The target is a DUF1896 domain-containing protein from Bacteroidales.

Target sequence: MIMTDYNVTREEELSFYFLYLKNYLASYQFVGITDTFIKARAELAEETYENARRNGAEVDEAHEMSMAALLDGFRYSDYEIIMDVLEEEFADEVSKELRPFMATHLQSLGIVEDVFEGYDVQENTFISSGKYDDLRCELTGVISIIFSEYGL

Starting minibinder: NKEKEEKKEKFSEFQKQFLELLIKLYKYKKNKSDDDDDDDDDEEELEELIEELRELDEEFQEFVEENEFDSKMFGLKFSIKNVIKRAKKLR

Backbone model:
């Protein structure tokens, strides 16, 4: 029984990256991501950390690099951005308890998908270039017409 | 109260007009990707959509100038302008 505990340190490191990414993807509603993919990405993150340390990076820098590898392509979610818009611009129309449901629903609509196609939310300058603010502004307009159709 | 209600009704009319054009543009994009399109008919349809969007933008701009500014009116105006830009890229 105790012999499995001595293998825990390596498994704990892989489990950290795996559980971190799995919980992250669930929290921000990235769908269609398999445990096999998550495991492969966790192994990449561990390899990235080890290579950075081997090449002389300090612990904090190596950790930043490993997390960047882990979360590549998932830094911002369409769901989270829609939630930001609902909370800031549509708080009177959608209660806090219903916002997650509404955000998931809005994310599935073709005219909302079209808005997101105009942006690369994963680019490094997404926030600093003002594109996040532009996307939120455009979503406010599109969501307002959807809510008008719903009688909200 | 009466003026506020009339503003909401007029704004809702602009929202419905824009939604109709968004749906048309979405269908245009889906049909264009099918490879079986007659290019002459597609080009004419797109130019009609762009012209309708420009007319809506002009009418809505007059509405925005006649009314107190708010974030939803700005969002709709910004959305119309961006949709026009994206539609022109489909040319």
């Amino acid at each position: 029984m105790i012999m499995t505990d001595y293998n825990v340190t390596r498994e704990e490191e892989l489990s950290f990256y795996f559980l971190y990414l799995k919980n992250y993807l669930a929290s921000y509603q990235f769908v269609g991501i398999t445990d096999t993919f998550i495991k492969a990405r966790a192994e990449l993150a561990e390899e990235t950390y080890e290579n950075a340390r081997r090449n002389g990076a300090e612990v904090d820098e190596a950790h930043e690099m490993s997390m960047a590898a882990l979360l590549d392509g998932f830094r911002y979610s369409d769901y989270e951005i829609i939630m930001d818009v609902l909370e800031e611009e549509f708080a009177d129309e959608v209660s806090k308890e219903l916002r997650p449901f509404m955000a998931t629903h809005l994310q599935s609509l073709g005219i909302v998908e079209d808005v997101f196609e105009g942006y690369d939310v994963q680019e490094n300058t997404f926030i600093s270039s003002g594109k996040y603010d532009d996307l939120r502004c455009e979503l406010t307009g599109v969501i307002s017409i959807i809510f008008s159709e719903y009688g909200l | 109260n009466k003026e506020k209600e009339e503003k909401k009704e007029k704004f809702s009319e602009f929202q419905k007009q824009f939604l109709e054009l968004l749906i048309k543009l979405y269908k245009y994009k889906k049909n264009k990707s099918d490879d079986d399109d007659d290019d002459d008919d597609d080009e004419e349809e797109l130019e009609e959509l762009i012209e309708e969007l420009r007319e809506l933008d002009e009418e809505f701009q007059e509405f925005v100038e006649e009314n107190e500014f708010d974030s939803k009116m700005f969002g709709l105006k910004f959305s119309i302008k961006n949709v026009i830009k994206r539609a022109k890229k489909l040319r």

Every structure and every effect on binding described here is a computed prediction, not a measurement.

The first design makes one swap in the binder, R86H, in helix 3, where Arg86 forms a salt bridge with the target's Glu138. The predicted outcome for binding is a steep decline, and the starting design remains the incumbent. The variant has no reliable placement on the target. Histidine is shorter than arginine and mostly neutral, so it probably cannot maintain the ion pair.

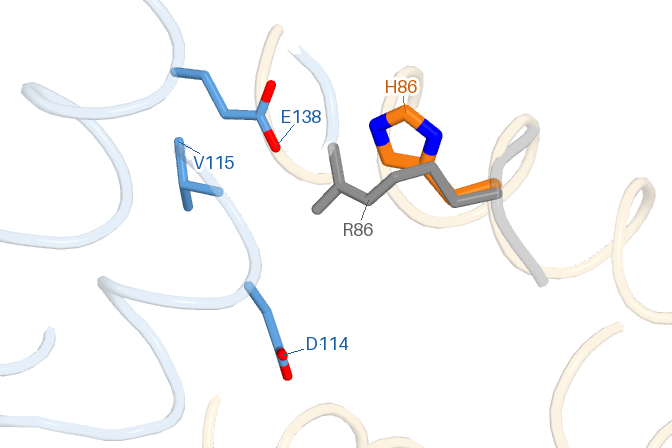
R86H near the target's Asp114, Val115 and Glu138, with the old side chain in gray, the new one in orange and target residues in blue. Throughout, dashed lines are the polar contacts of just the one model drawn; the text follows the consensus of the predictions, so the two can differ.

Let's talk about N82R, one turn earlier in the helix, where the binder's Asn82 lies against the target's Glu138 and hydrogen-bonds to it. The swap is predicted to help binding greatly, and this design becomes the incumbent. Arg82 forms a salt bridge with Glu138, rests against the target's Tyr119, and hydrogen-bonds to both Tyr119 and the backbone of Gly118. The likely advantage is charge combined with reach: one side chain now engages the acid and a neighboring loop.

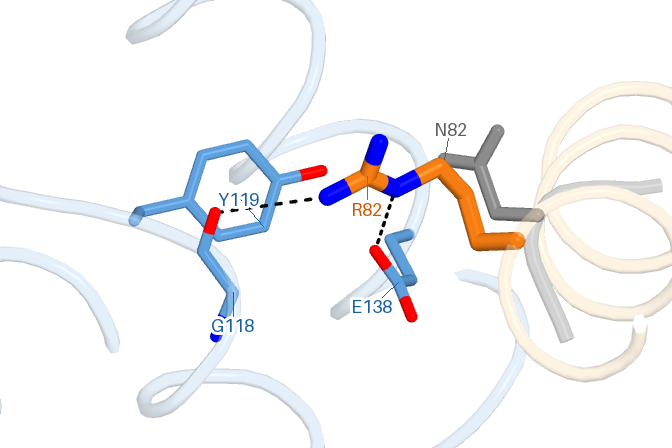
N82R with the target's Gly118, Tyr119 and Glu138.

In binder helix 1, Q15L replaces a glutamine that hydrogen-bonds to the target's Ser144 and Ser148 and leans on Ile145. Predicted binding under this swap is badly impaired, so Gln15 stays. Leucine touches all three residues without the hydrogen bonds, and the binder's Arg82 loses its Gly118 bond and its packing against Tyr119. A branched, nonpolar side chain may sit awkwardly between the serines and disturb the fit farther away.

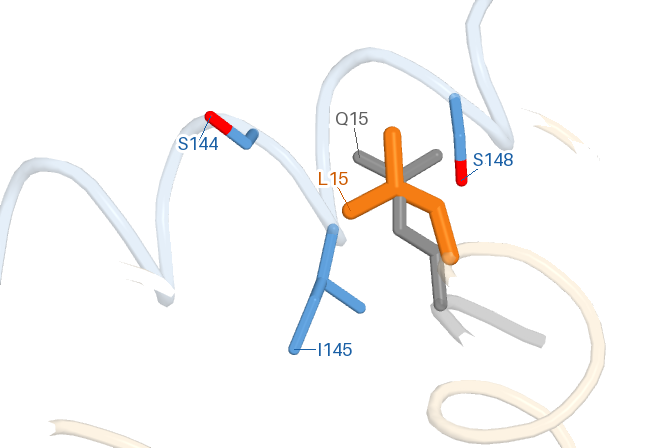
Q15L with the target's Ser144, Ile145 and Ser148.

The next design pairs S12K and Y26H in helix 1. The binder's Ser12 only grazes the target's Ser148, while Tyr26 rests on the target's Gly110. In the computational screen, the pair is predicted to strengthen binding, and both swaps are carried forward. Lys12 remains peripheral, but His26 keeps the Gly110 contact and adds packing and a hydrogen bond with the target's Asp114. The binder's Gln15 and Leu22 gain packing against Ser148 and Ile145, respectively, although Arg82 gives up its Gly118 bond. The histidine looks the likelier contributor, but neither swap is tested alone.

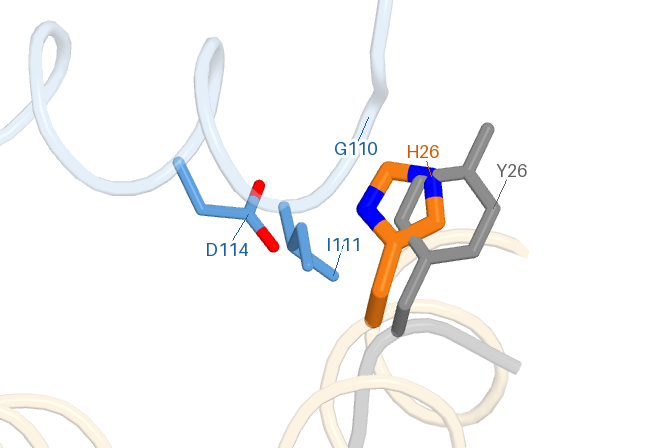
Y26H with the target's Gly110, Ile111 and Asp114.

F78V and S79V change neighbors in binder helix 3. Phe78 spreads over the target's Asp134, Cys137 and Glu138, and Ser79 hydrogen-bonds to the Glu138 backbone. The prediction flags a possible large affinity loss, and the incumbent stands. Val79 fits against the target's Glu138, Gly141 and Val142, but Val78 scarcely reaches Cys137. The binder's Leu76 gains a contact, while Gln15, Leu22 and Arg82 each lose some packing. I suspect the missing ring, whose broad face valine cannot replace, though the pairing leaves that unproven.

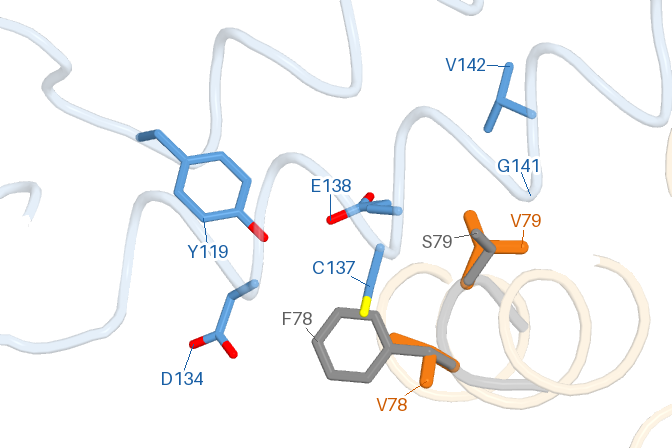
S79V and F78V with the target's Asp134, Cys137, Glu138, Gly141 and Val142.

Now take L19D with L76F. The binder's Leu19, in helix 1, lies against the target's Ile145 and Glu149, while Leu76, in helix 3, just brushes Gly141 and Ile145. Judged against the incumbent, the pair confers much weaker predicted binding and is dropped. No dependable complex emerges. Aspartate would put a negative charge beside both a hydrophobic side chain and another acid, and phenylalanine might crowd the interface; either could be responsible.

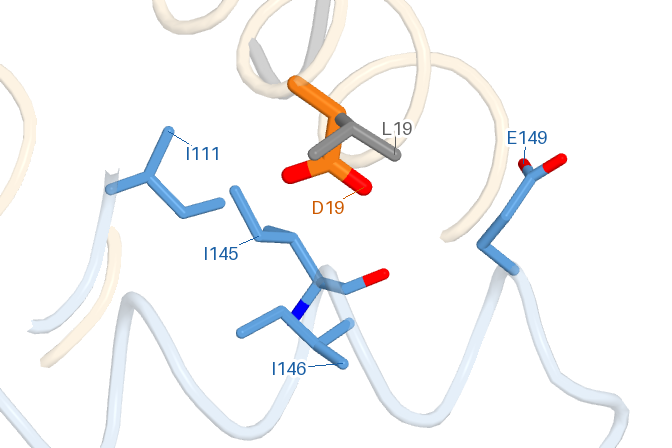
L19D, overlaid on the incumbent's pose, with the target's Ile111, Ile145, Ile146 and Glu149.

Two changes are made to binder helix 1, F18W and L19A. Both Phe18 and Leu19 contact the target's Ile145, and Leu19 also meets Glu149. The modelled outcome for binding is a sharp decline, so neither is kept. Trp18 still reaches Ile145, but Ala19 hardly meets either partner. Although the binder's Leu76 moves against Ile145, Gln15 and Leu22 lose their packing there, and Leu22 also leaves the target's Ile111. A bulky ring beside a shortened side chain plausibly spoils the fit of this hydrophobic cluster.

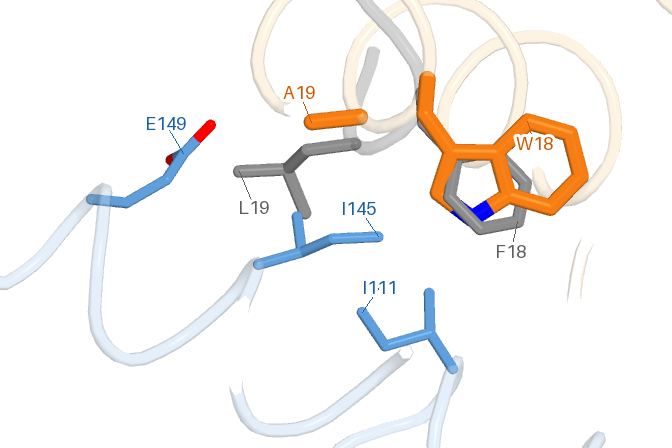
L19A and F18W with the target's Ile111, Ile145 and Glu149.

Consider F78G with R82F. The binder's Phe78 covers the target's Asp134, Cys137 and Glu138, and Arg82 links Glu138 to Tyr119. The pair is expected to hurt binding severely, and the incumbent is retained. The model finds no convincing arrangement for the two proteins. Glycine removes a packing surface and tends to destabilize helices, while phenylalanine cannot form a salt bridge, so several losses are probably compounded.

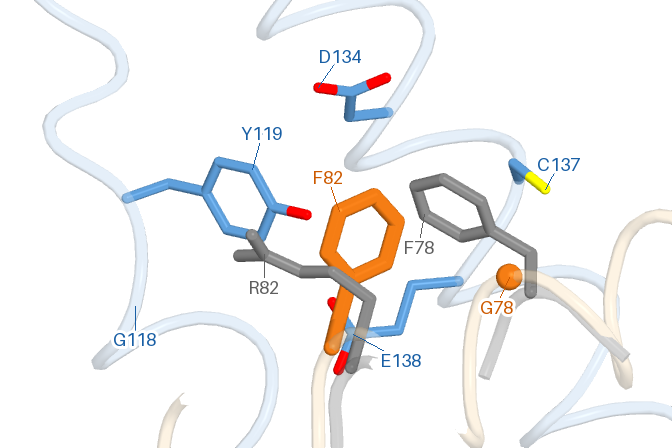
R82F and F78G with the target's Tyr119, Asp134, Cys137 and Glu138.

Q15M returns to the binder glutamine that hydrogen-bonds to the target's Ser148 and the Ser144 backbone while contacting Ile145 and Ser148. Computed binding under this swap is essentially preserved, and the incumbent keeps Gln15. Methionine retains the packing without either hydrogen bond. Those bonds therefore seem dispensable, and leucine's earlier trouble may have been its shape, since glutamine and methionine are both longer and more flexible.

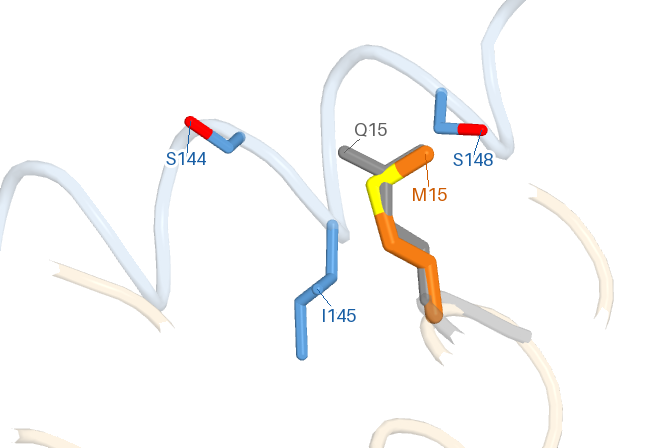
Q15M with the target's Ser144, Ile145 and Ser148.

G75H adds a side chain in binder helix 3, where Gly75 makes only glancing contact with the target's Cys137 and Gly141. The screen predicts stronger binding, and this design takes over as the incumbent. His75 settles against the target's Cys137 and Thr140. The binder's Gln15 loses its packing on Ser148, and Ser71 and Lys72 lose contacts with the target's Glu89 and Phe90, respectively. Filling the space beside Cys137 apparently outweighs these losses, and replacing glycine may also steady the helix.

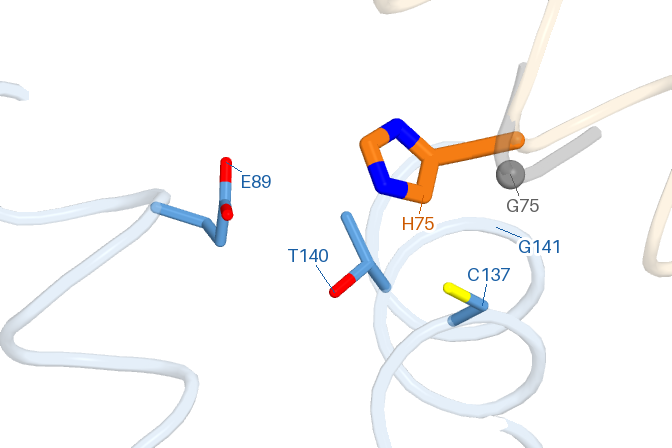
G75H with the target's Glu89, Cys137, Thr140 and Gly141.

F78Y and V83L enlarge two residues of binder helix 3. Phe78 sits over the target's Asp134, Cys137 and Glu138, and Val83 is at the edge of contact with Glu138. The flag here is a possible major drop in predicted affinity, and both swaps are discarded. Tyr78 keeps Cys137 and Glu138 but loses Asp134, while Leu83 finds no lasting partner. The binder's Arg86 gains a hydrogen bond to the target's Asp114 backbone, and Gln15 loses its bond to Ser144. The added hydroxyl may be hard to accommodate, but these modest changes do not fully explain the drop.

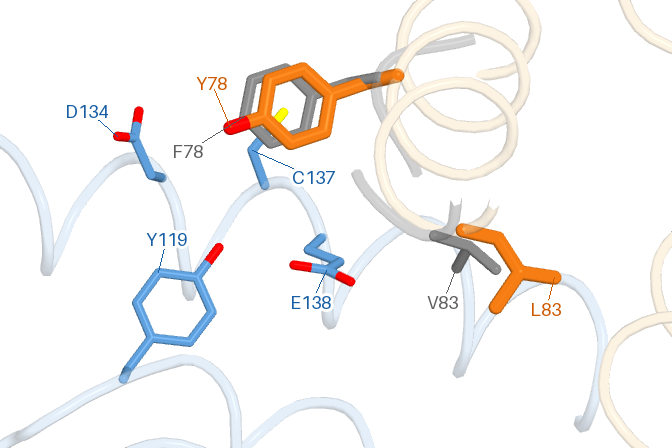
F78Y and V83L with the target's Tyr119, Asp134, Cys137 and Glu138.

R54E reverses a charge in binder helix 2, where Arg54 has no persistent contact with the target. Relative to the incumbent, it confers no appreciable change in predicted binding and is not adopted. Glu54 is equally uninvolved, presumably because the position lies away from the interface.

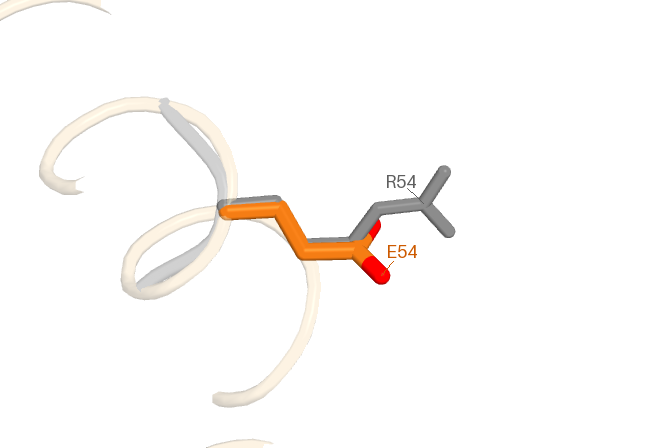
R54E, with no target residue close enough to be drawn.

The binder next receives F18I and R86T, replacing the ring against the target's Ile145 and an arginine paired with Glu138. The computed outcome for binding is a large decline, leaving the incumbent in place. The variant cannot be positioned with confidence. Threonine offers neither the length nor the charge for the salt bridge, which echoes R86H, although Ile18 may share the blame.

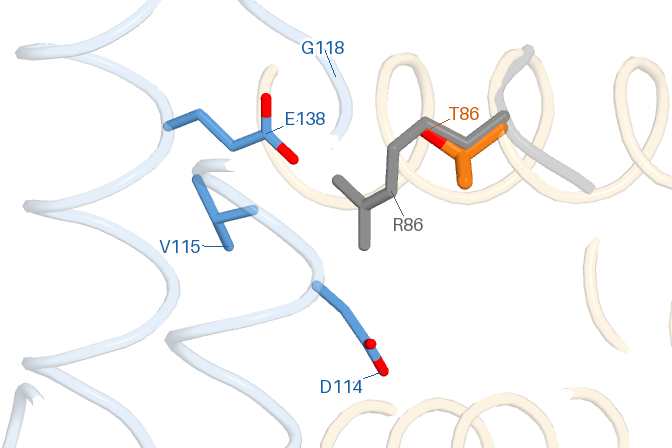
R86T, overlaid on the incumbent's pose, with the target's Asp114, Val115, Gly118 and Glu138.

Let's look at K29M in helix 1, where the binder's Lys29 lies against the target's Asp114 and forms salt bridges with Asp114 and Glu117. It is predicted to hurt binding substantially, so Lys29 stays. The binder shifts, placing Met29 against the target's Ser95, Glu97 and Leu98, and Gln15 loses its Ser144 hydrogen bond. A long hydrophobic side chain may favor this other patch and draw the binder out of position, so lost charge need not be the cause.

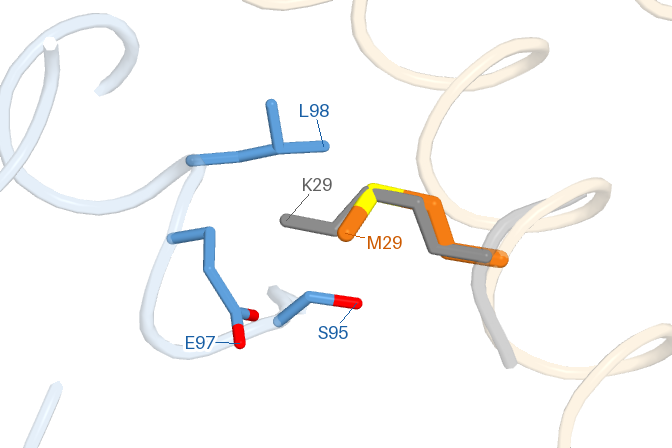
K29M, with the two designs superposed, beside the target's Ser95, Glu97 and Leu98.

F18L and S79V touch both interface helices of the binder. Phe18 rests on the target's Ile145, and Ser79 hydrogen-bonds to the Glu138 backbone. Predicted binding under the pair is improved, and both swaps join the incumbent. Leu18 keeps the Ile145 contact, while Val79 trades the hydrogen bond for packing against the target's Glu138, Gly141 and Val142. The binder's Leu76 gains Ile145 as Leu22 loses Val142. A small hydrophobic group plausibly suits the room left by the target's glycine, though the credit cannot be divided. Val79 is tolerated here, which points further toward F78V in the earlier pairing.

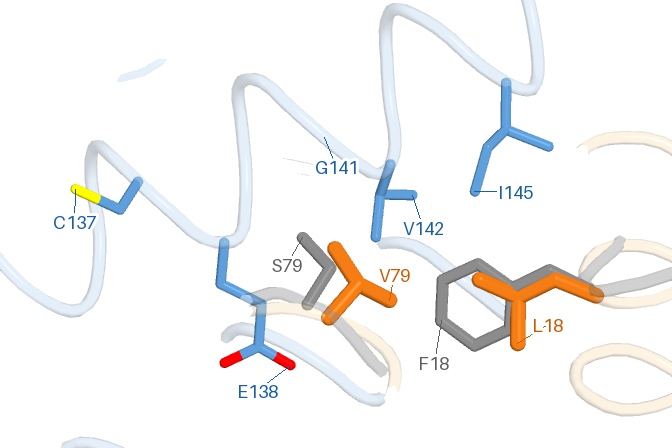
S79V and F18L with the target's Cys137, Glu138, Gly141, Val142 and Ile145.

K29G removes the binder side chain that pairs with the target's Asp114 and Glu117. In the screen, it is predicted to leave binding about unchanged, and the incumbent remains. Gly29 makes no stable contact, while the binder's Arg86 now packs against Asp114. The Lys29 salt bridges seem expendable, perhaps because water competes for such charges, which suggests that K29M suffered from what methionine added.

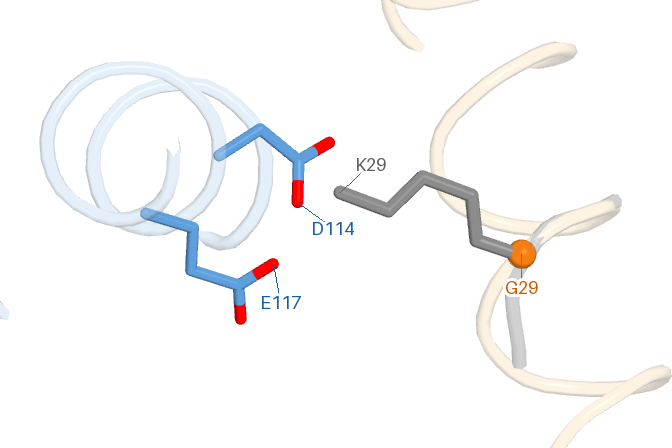
K29G with the target's Asp114 and Glu117.

L76V shortens the helix 3 leucine that now rests on the target's Ile145. The prediction flags probably no real effect on affinity, and Leu76 is retained. Val76 only skims the target's Ser144 and Ile145, while the binder's Gln15 loses its Ser144 bond and Phe74 its contact with Cys137. These contacts appear secondary, perhaps because other binder residues already surround Ile145.

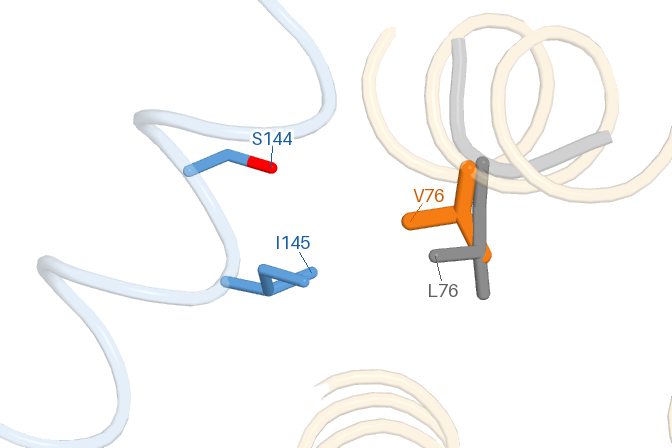
L76V with the target's Ser144 and Ile145.

L22A and K29A trim two side chains in binder helix 1. Leu22 contacts the target's Ile111, and Lys29 pairs with Asp114 and Glu117. Judged against the incumbent, the design confers much the same predicted binding and does not replace it. Ala22 is left just within reach of Ile111, and Ala29 has no steady partner. The binder's Arg82 and Arg86 gain packing against the target's Tyr119 and Asp114, respectively, which may compensate.

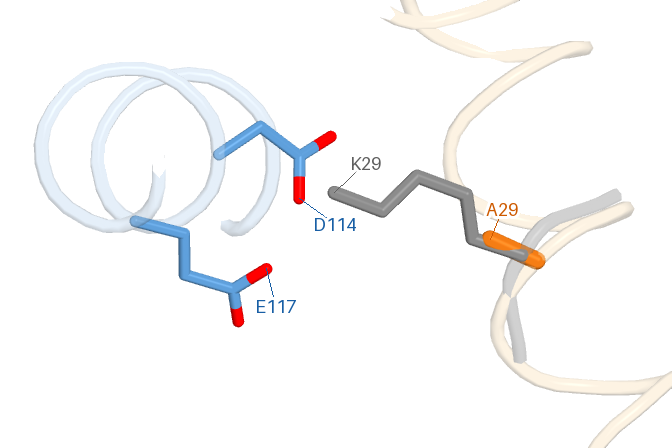
K29A with the target's Asp114 and Glu117.

The best design overall carries S12K, F18L, Y26H, G75H, S79V and N82R. It is predicted to bind far better than the starting design, with a confidently modelled interface.

Final sequence: NKEKEEKKEKFKEFQKQLLELLIKLHKYKKNKSDDDDDDDDDEEELEELIEELRELDEEFQEFVEENEFDSKMFHLKFVIKRVIKRAKKLR

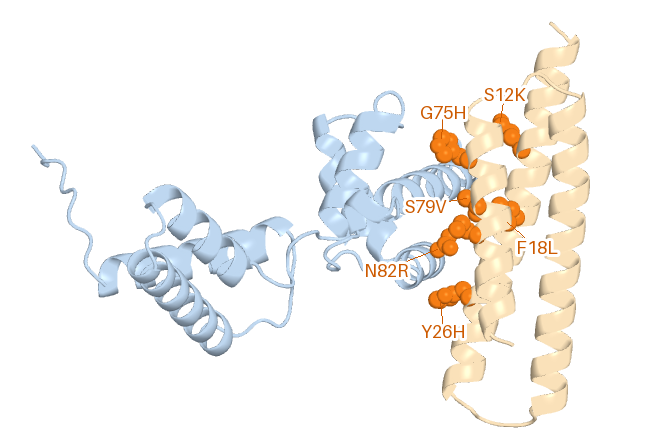
The final complex, with the target in pale blue, the binder in pale orange and the side chains that differ from the start as orange spheres.

For this target, the predictions favor long, positive side chains around its Glu138, with arginine at binder positions 82 and 86 and Arg82 also reaching the target's Tyr119. Along the same target helix they favor close packing: the binder's His75 against Cys137 and Thr140, Phe78 across Asp134, Cys137 and Glu138, and Val79 over Gly141 and Val142. From binder helix 1, the target's Ile145 appears to want leucine-sized hydrophobic groups at 18 and 19, with a flexible glutamine or methionine at 15, while His26 supplies a polar partner for Asp114. The evidence for positions 18, 19, 26, 78 and 79 comes only from paired swaps.

Binder positions 22, 29 and 76 tolerate smaller side chains, and 54 accepts a charge reversal. The predictions argue against replacing either interface arginine, altering Phe78, shrinking position 19 or making it acidic, and placing leucine at 15 or methionine at 29.